The target is a polymerase nucleotidyl transferase domain-containing protein.

Target sequence: MTEHYSKTIDEIVRRITEKISPLKVILFGSYAYGSPTKDSDIDLLVIKESSLPRHHRAKEVRRILRGMKVAVDIIVYTPEEIKKWEGVDTAFITGVLKKGKILYG

Starting nanobody, numbered sequentially along the chain: QVQLVESGGGLVQSGDSLRLSCTASGRLSRFKYLGWYRQAPGKRRELVADIYGKSNTNYADSVKGRFTISRDNTKDTVYLQMNSLKPEDTAVYYCNAFNIQLEEQYWGKGTQVTVSS

A model of the two together, with the target as the first chain:
Amino acid sequence: MTEHYSKTIDEIVRRITEKISPLKVILFGSYAYGSPTKDSDIDLLVIKESSLPRHHRAKEVRRILRGMKVAVDIIVYTPEEIKKWEGVDTAFITGVLKKGKILYG
Amino acid sequence: QVQLVESGGGLVQSGDSLRLSCTASGRLSRFKYLGWYRQAPGKRRELVADIYGKSNTNYADSVKGRFTISRDNTKDTVYLQMNSLKPEDTAVYYCNAFNIQLEEQYWGKGTQVTVSS
């Protein structure tokens, strides 16, 4: 990971943890286990307690990250939703939890 | 309700190539996650390749460098290009789509790939 990536990801994590208080932030996709290009999104799974509908959760996080010069793709799951897929080896979310890089939590 | 239909399987010899297609009954573009899995007799279904978003691909170690996943949203189709096939690749191949917002997972019925030595 280049120096620019590291600083950018650190700032993203800082903003998220200050504003949202997540249980965990996990990097997945090409920046975690692939070969990212300049056109690659930074892919984040945020695990956080929330009473919001799932589609609203990501909008809130994107607002917190406005002004950053990088594309970030965000999914937000509650711990209960993570538990729903526990033991389902073929679920997308299980793969993220196994192969992703923990950035916080 | 979404249906996924795989095609392109068959019997081939070691070293051959095959291209699998999976066509969705609705708009494929609404799925950020698409994957190919396979299951050989007596084994668990395993991930072969997946794609998240436009170009975020991931491959099982056993197929890296030989298989390529791609998607074409204009044709509502996800592909698996399989080169340098080996007898160990013999399996039923399944297409998978996951709708993150609805937490809905969709599977095709599968297509058989048999690679003879």
């Amino acid at each position: 990971m280049t120096e620019h990536y590291s600083k950018t990801i650190d700032e993203i994590v800082r903003r998220i943890t200050e504003k949202i208080s997540p249980l965990k932030v996990i990097l997945f996709g090409s920046y975690a286990y692939g070969s990212p290009t300049k056109d690659s999104d930074i892919d984040l799974l945020v695990i956080k307690e929330s009473s919001l509908p799932r589609h609203h959760r990501a909008k809130e996080v994107r607002r917190i990250l406005r002004g950053m010069k990088v594309a970030v793709d965000i999914i937000v799951y509650t711990p209960e939703e993570i538990k729903k897929w526990e033991g389902v080896d073929t679920a997308f979310i299980t793969g993220v939890l196994k192969k992703g890089k923990i950035l916080y939590g | 309700q979404v249906q996924l239909v795989e095609s392109g399987g068959g019997l081939v010899q070691s070293g051959d190539s095959l291209r699998l297609s999976c066509t969705a009954s609705g708009r494929l573009s609404r799925f950020k996650y698409l994957g190919w899995y396979r299951q050989a007799p007596g084994k668990r279904r395993e991930l072969v390749a997946d794609i998240y978003g436009k170009s975020n691909t991931n491959y099982a170690d056993s197929v890296k460098g030989r298989f390529t996943i791609s998607r074409d949203n204009t044709k509502d189709t996800v592909y698996l290009q399989m080169n340098s096939l080996k007898p160990e690749d013999t399996a039923v191949y399944y297409c998978n789509a996951f709708n993150i917002q609805l937490e809905e997972q969709y599977w095709g019925k599968g297509t058989q790939v048999t690679v003879s030595s």

All structures and binding effects described here are computed, not measured.

The starting nanobody, the first template, has no reliable pose and so no known contacts. What happens with p.Asn56His in CDR2 plus p.Glu103Arg in CDR3?

Prediction: The variant underperforms in silico and is set aside. It also lacks a reliable pose, so contacts cannot explain the result.

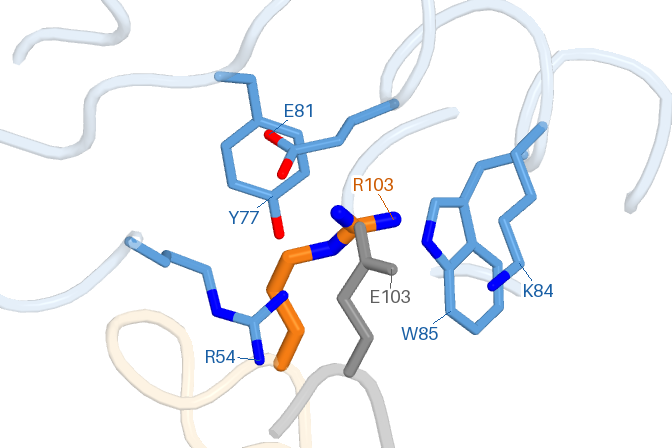
The p.Glu103Arg change near target Arg54, Glu81 and Trp85, with the old side chain gray, the new one orange and target residues blue. The close-ups each come from a single predicted structure, whose polar contacts are dashed; the text follows the consensus of the predictions, so the two can differ.

Still with no contacts to go on, how does the template respond to p.Arg30Ile in CDR1 plus p.Asp50Glu in CDR2?

Prediction: The pair outperforms it in silico and becomes the template. A pose emerges in which binder Glu50 forms a salt bridge with target Lys99, while Ile30 makes no consistent contact. Glutamate's longer reach may help, but neither change is tested alone.

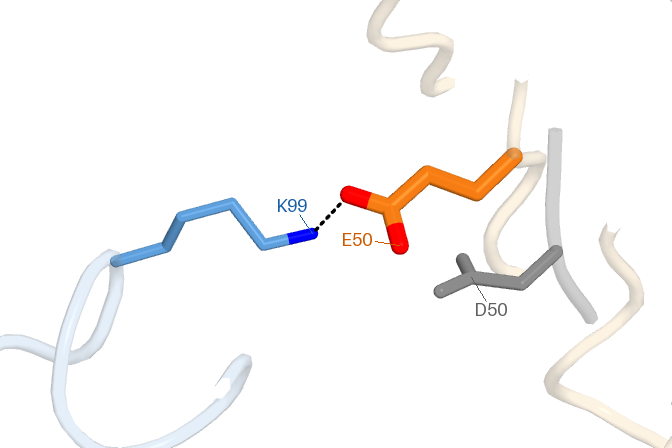
The p.Asp50Glu change beside target Lys99.

Binder Glu103 packs against target Arg54 and Ile75 and forms a salt bridge with that arginine. What does p.Glu103Tyr do?

Prediction: Outperforming the template in silico, this change is carried forward. Tyr103 lies against target Arg54, Tyr77, Glu81, Lys84 and Trp85 and hydrogen-bonds to the Glu81 backbone. Binder Tyr37 gains a hydrogen bond to the target Thr90 backbone, the binder Leu102 backbone bonds to target Arg54, and binder Gln105 meets target Trp85. Broad packing seems worth more here than the salt bridge.

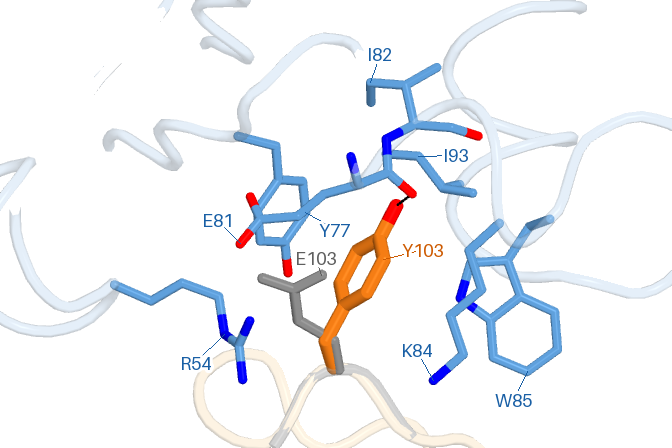
The p.Glu103Tyr change among target Arg54, Tyr77, Glu81, Lys84 and Trp85, with the old binder overlaid on the new pose.

In CDR3, binder Phe98 rests against target Trp85 and Phe92. How does p.Phe98Tyr fare?

Prediction: It underperforms in silico by a wide margin, and no reliable pose remains. Tyrosine adds only a hydroxyl, which suggests that this aromatic patch has no room or partner for a polar group.

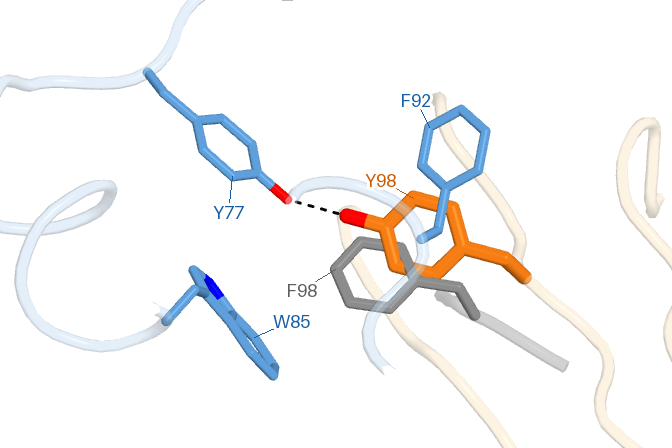
The p.Phe98Tyr change near target Tyr77, Trp85 and Phe92.

Binder Gln105, also in CDR3, touches target Trp85. What follows from p.Gln105Glu?

Prediction: The variant badly underperforms in silico. Glu105 packs against target Trp85 and Ala91 and hydrogen-bonds to the Phe92 backbone. However, binder Gln101 loses its hydrogen bonds to target Arg54 and His55, and binder Asn58 leaves target Tyr33. A charge on this largely nonpolar surface may unsettle the wider interface.

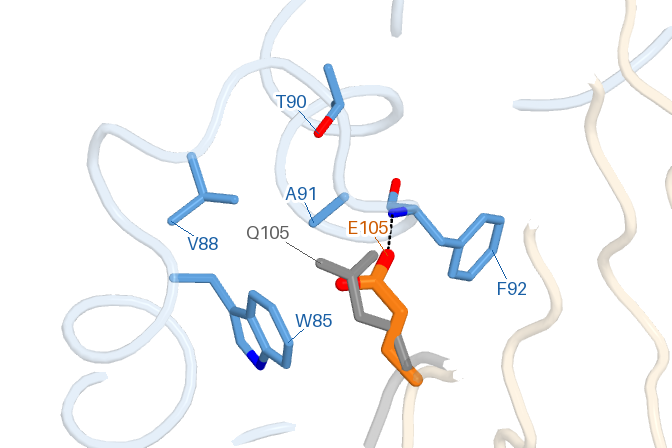
The p.Gln105Glu change near target Trp85, Ala91 and Phe92.

In CDR2, binder Asn58 sits against the target's Tyr33. What is the effect of p.Asn58Arg?

Prediction: This variant heavily underperforms in silico and cannot be placed reliably. Arginine may be too large for the spot, and its charge may be unwelcome near target Lys99.

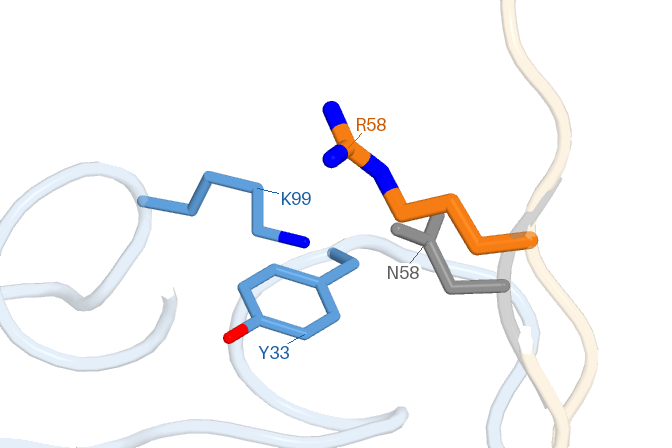
The p.Asn58Arg change near target Tyr33 and Lys99.

Binder Glu104 in CDR3 has no consistent contact with the target. How does p.Glu104Trp compare with the template?

Prediction: In silico, it underperforms severely. Trp104 finds no steady partner either, and the pose shifts. Binder Lys32 gains salt bridges to target Asp41 and Asp43, but binder Asn56 loses its hydrogen bond to Asp43, and binder Asn58 and Phe98 part from target Tyr33 and Trp85, respectively. The effect is presumably indirect, perhaps through the loop's shape.

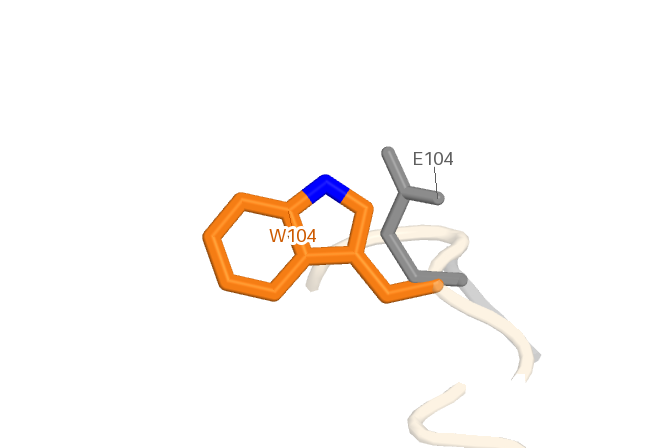
The p.Glu104Trp change, with the old binder overlaid on the new pose and no target residue close enough to draw.

Binder Asn58 touches target Tyr33, and binder Tyr103 fills the site around target Arg54 and Trp85. What about p.Asn58Phe with p.Tyr103Arg?

Prediction: Together they greatly underperform in silico, leaving no dependable pose. Phenylalanine may crowd position 58, as arginine may have done, and Arg103 could be repelled by target Arg54 and Lys84. The two effects cannot be separated.

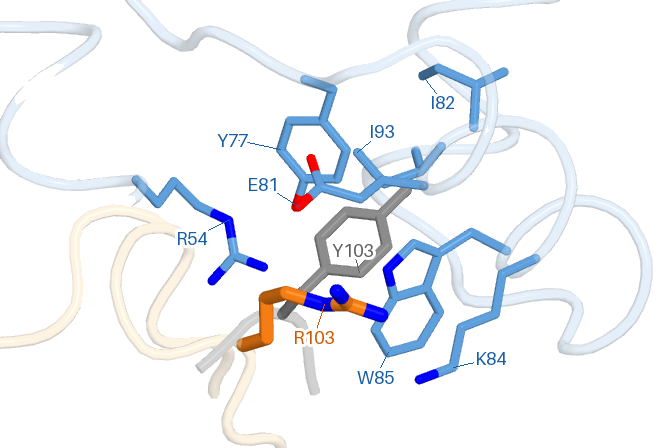
The p.Tyr103Arg change near target Arg54, Glu81, Lys84 and Trp85.

Binder Asn56 packs against target Gly29 and Ser30 and hydrogen-bonds to Ser30 and Asp43, while binder Gln105 touches target Trp85. How does p.Asn56Gly with p.Gln105Glu perform?

Prediction: The combination underperforms in silico by a long way. Gly56 only grazes target Ser30, and Glu105 lies against target Ala91 and Phe92, bonding to the latter's backbone. The pose shifts, with binder Lys32 gaining salt bridges to target Asp41 and Asp43, while binder Tyr37 and Tyr52 lose target Thr90 and Phe28, respectively. Since p.Gln105Glu alone brings a large drop, glycine's role is unclear.

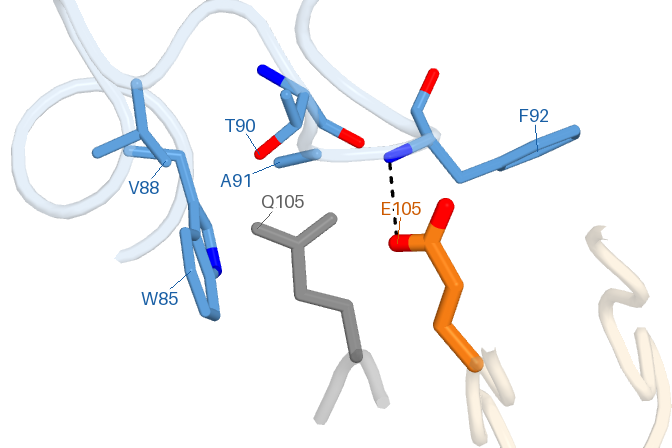
The p.Gln105Glu change near target Thr90, Ala91 and Phe92.

Besides its packing, binder Tyr103 hydrogen-bonds to the target Glu81 backbone. What happens when p.Tyr103Phe removes the hydroxyl?

Prediction: The variant roughly matches the template in silico and is not adopted. Phe103 packs against the same residues without the hydrogen bond, and binder Arg45 loses contact with target Thr90. The hydroxyl appears dispensable.

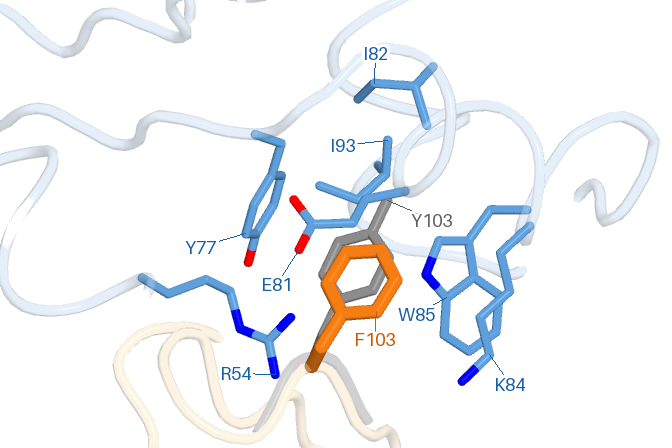
The p.Tyr103Phe change among target Arg54, Tyr77, Glu81, Lys84 and Trp85.

Binder Thr57 in CDR2 brushes target Ser30, Gly34 and Ser35. What comes of p.Thr57Arg?

Prediction: Performance in silico is about level, so the template stays. Arg57 makes no lasting contact, and binder Asn56 loses its packing and a hydrogen bond with target Ser30. Those interactions probably contribute little.

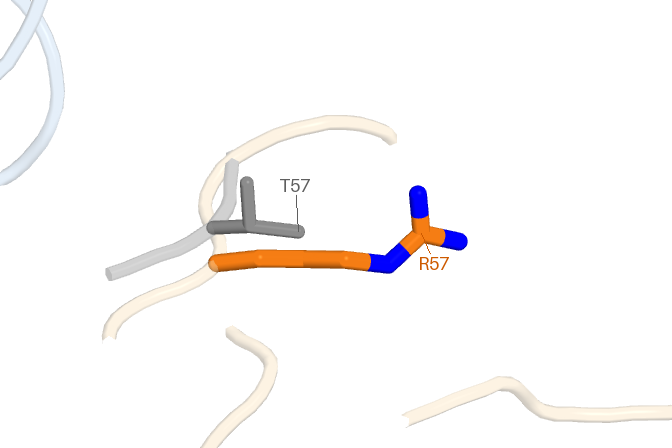
The p.Thr57Arg change, with no target residue close enough to draw.

The binder's own Tyr33, in CDR1, lies against target Phe92. How does p.Tyr33Lys turn out?

Prediction: It sharply underperforms in silico, with no trustworthy pose. A flexible, charged lysine is probably a poor substitute for a ring against this hydrophobic residue.

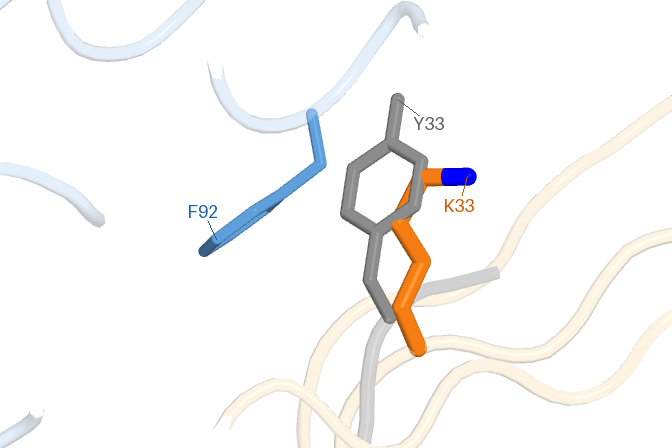
The p.Tyr33Lys change beside target Phe92.

Binder Glu50 pairs with target Lys99, and the backbone of binder Leu102 in CDR3 hydrogen-bonds to target Arg54. What do p.Glu50Leu and p.Leu102Ile do together?

Prediction: The result strongly underperforms in silico and has no reliable pose. Leucine cannot form the salt bridge, and isoleucine's branching near the backbone could disturb CDR3. Either or both may be responsible.

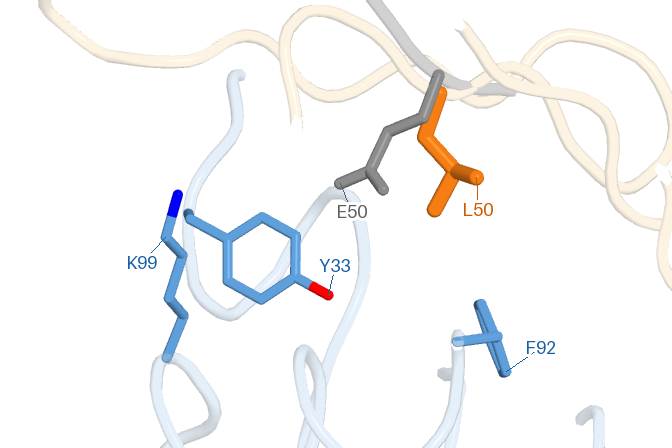
The p.Glu50Leu change near target Tyr33, Phe92 and Lys99.

Binder Asn56 touches target Gly29 and hydrogen-bonds to target Ser30 and Asp43. What is the outcome of p.Asn56Ala?

Prediction: Alanine outperforms asparagine in silico, and this variant becomes the template. Ala56 keeps only the packing against target Gly29, and binder Arg45 loses target Thr90. The contacts do not explain the gain, though asparagine's hydrogen bonds may not repay the cost of shedding water.

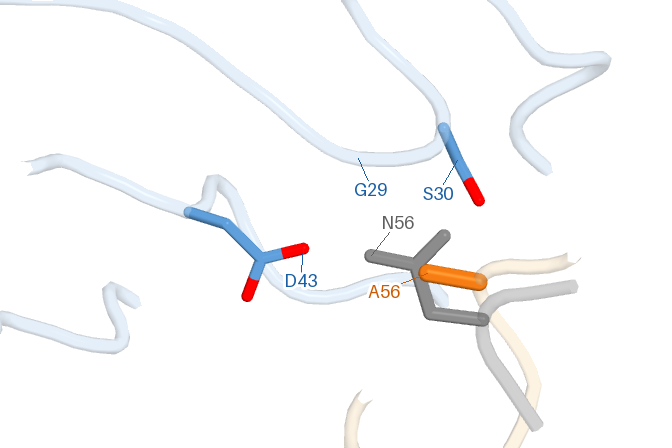
The p.Asn56Ala change near target Gly29, Ser30 and Asp43.

In CDR2, binder Tyr52 packs against target Phe28, Asp43, Ile75 and Phe92, while binder Phe98 meets target Trp85 and Phe92. How does p.Tyr52Arg with p.Phe98Lys fare?

Prediction: This pair underperforms drastically in silico, and the pose becomes uncertain. Both changes put a positive charge where a ring meets hydrophobic surface, a likely mismatch, although neither is isolated.

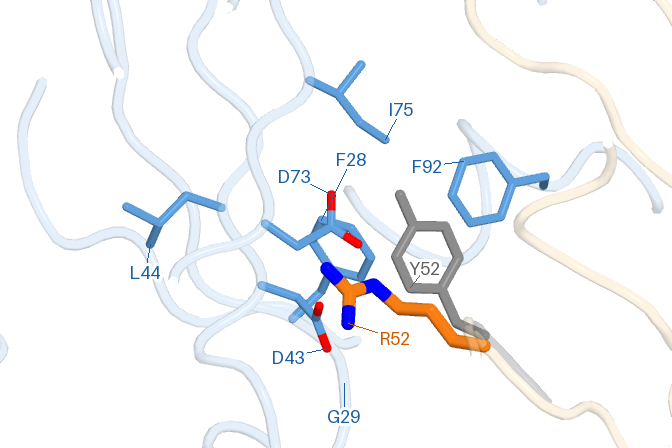
The p.Tyr52Arg change near target Phe28, Asp43, Ile75 and Phe92, with the variant overlaid on the earlier design's pose.

Binder Tyr103 still contacts target Arg54, Tyr77, Glu81, Lys84 and Trp85. What does p.Tyr103Met bring?

Prediction: It outperforms the template in silico and replaces it. Met103 retains that packing except with Lys84, and makes no hydrogen bond to Glu81. Binder Tyr52 gains contact with target Asp73, while binder Tyr37 loses its hydrogen bond to target Thr90. The site seems to suit a sizeable uncharged side chain, and flexible methionine may fit better than either ring.

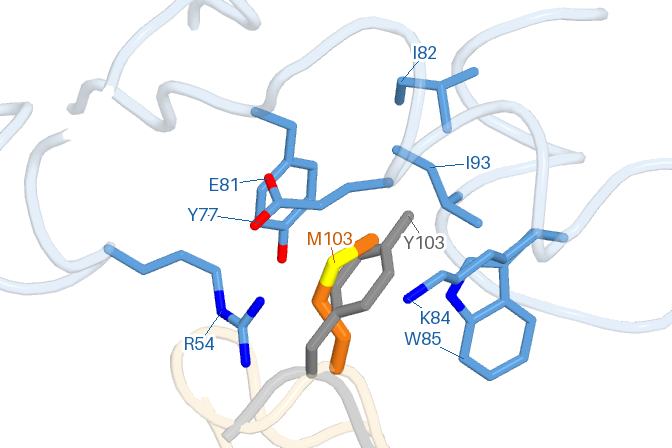
The p.Tyr103Met change among target Arg54, Tyr77, Glu81 and Trp85.

Binder Tyr52 now touches target Phe28, Asp43, Asp73, Ile75 and Phe92. What happens with p.Tyr52Trp?

Prediction: The variant falls far short, underperforming in silico. Trp52 keeps the packing except with Asp73 and adds hydrogen bonds to both target aspartates. These contacts do not account for the drop, but the larger ring may strain the fit.

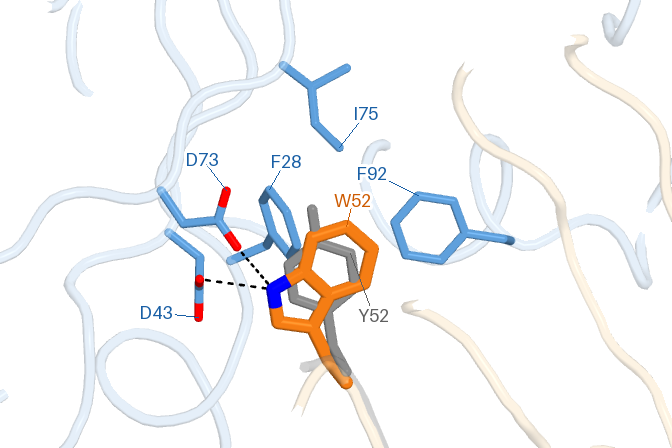
The p.Tyr52Trp change among target Phe28, Asp43, Asp73, Ile75 and Phe92.

The best design overall carries p.Arg30Ile, p.Asp50Glu, p.Asn56Ala and p.Glu103Met. It far outperforms the starting nanobody in silico, and its interface is predicted with confidence.

Final sequence: QVQLVESGGGLVQSGDSLRLSCTASGRLSIFKYLGWYRQAPGKRRELVAEIYGKSATNYADSVKGRFTISRDNTKDTVYLQMNSLKPEDTAVYYCNAFNIQLMEQYWGKGTQVTVSS

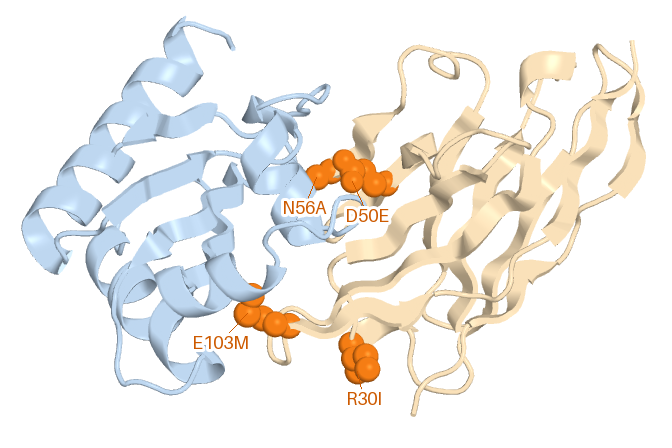
The final complex, with the target pale blue, the binder pale orange and side chains that differ from the start as orange spheres.

For this target, the predictions favor a hydrophobic core around its Phe92, Trp85 and Ile75, supplied by binder Tyr33, Tyr52, Phe98 and Ile100. Binder position 103 does best with an uncharged side chain against target Arg54, Tyr77, Glu81 and Trp85, with methionine ahead of tyrosine and phenylalanine. Also favored are a small alanine at 56, asparagine at 58 against target Tyr33, and neutral glutamine at 105 against target Trp85 and Ala91.

Around this core, the modelled interface pairs binder Glu50 with target Lys99 and binder Lys32 with target Asp73. The backbone of binder residues 100 to 102 hydrogen-bonds to target Tyr77 and Arg54, and binder framework residues Tyr37 and Trp107 cover target Thr90.

The predictions disfavor charges in place of the binder's core rings, a hydroxyl at 98, glutamate at 105, and bulkier residues at 52, 58 and 104. Variants with arginine at 103 or leucine at 50 also underperform, though each carries a second change. Throughout, a close fit appears to matter more than extra hydrogen bonds.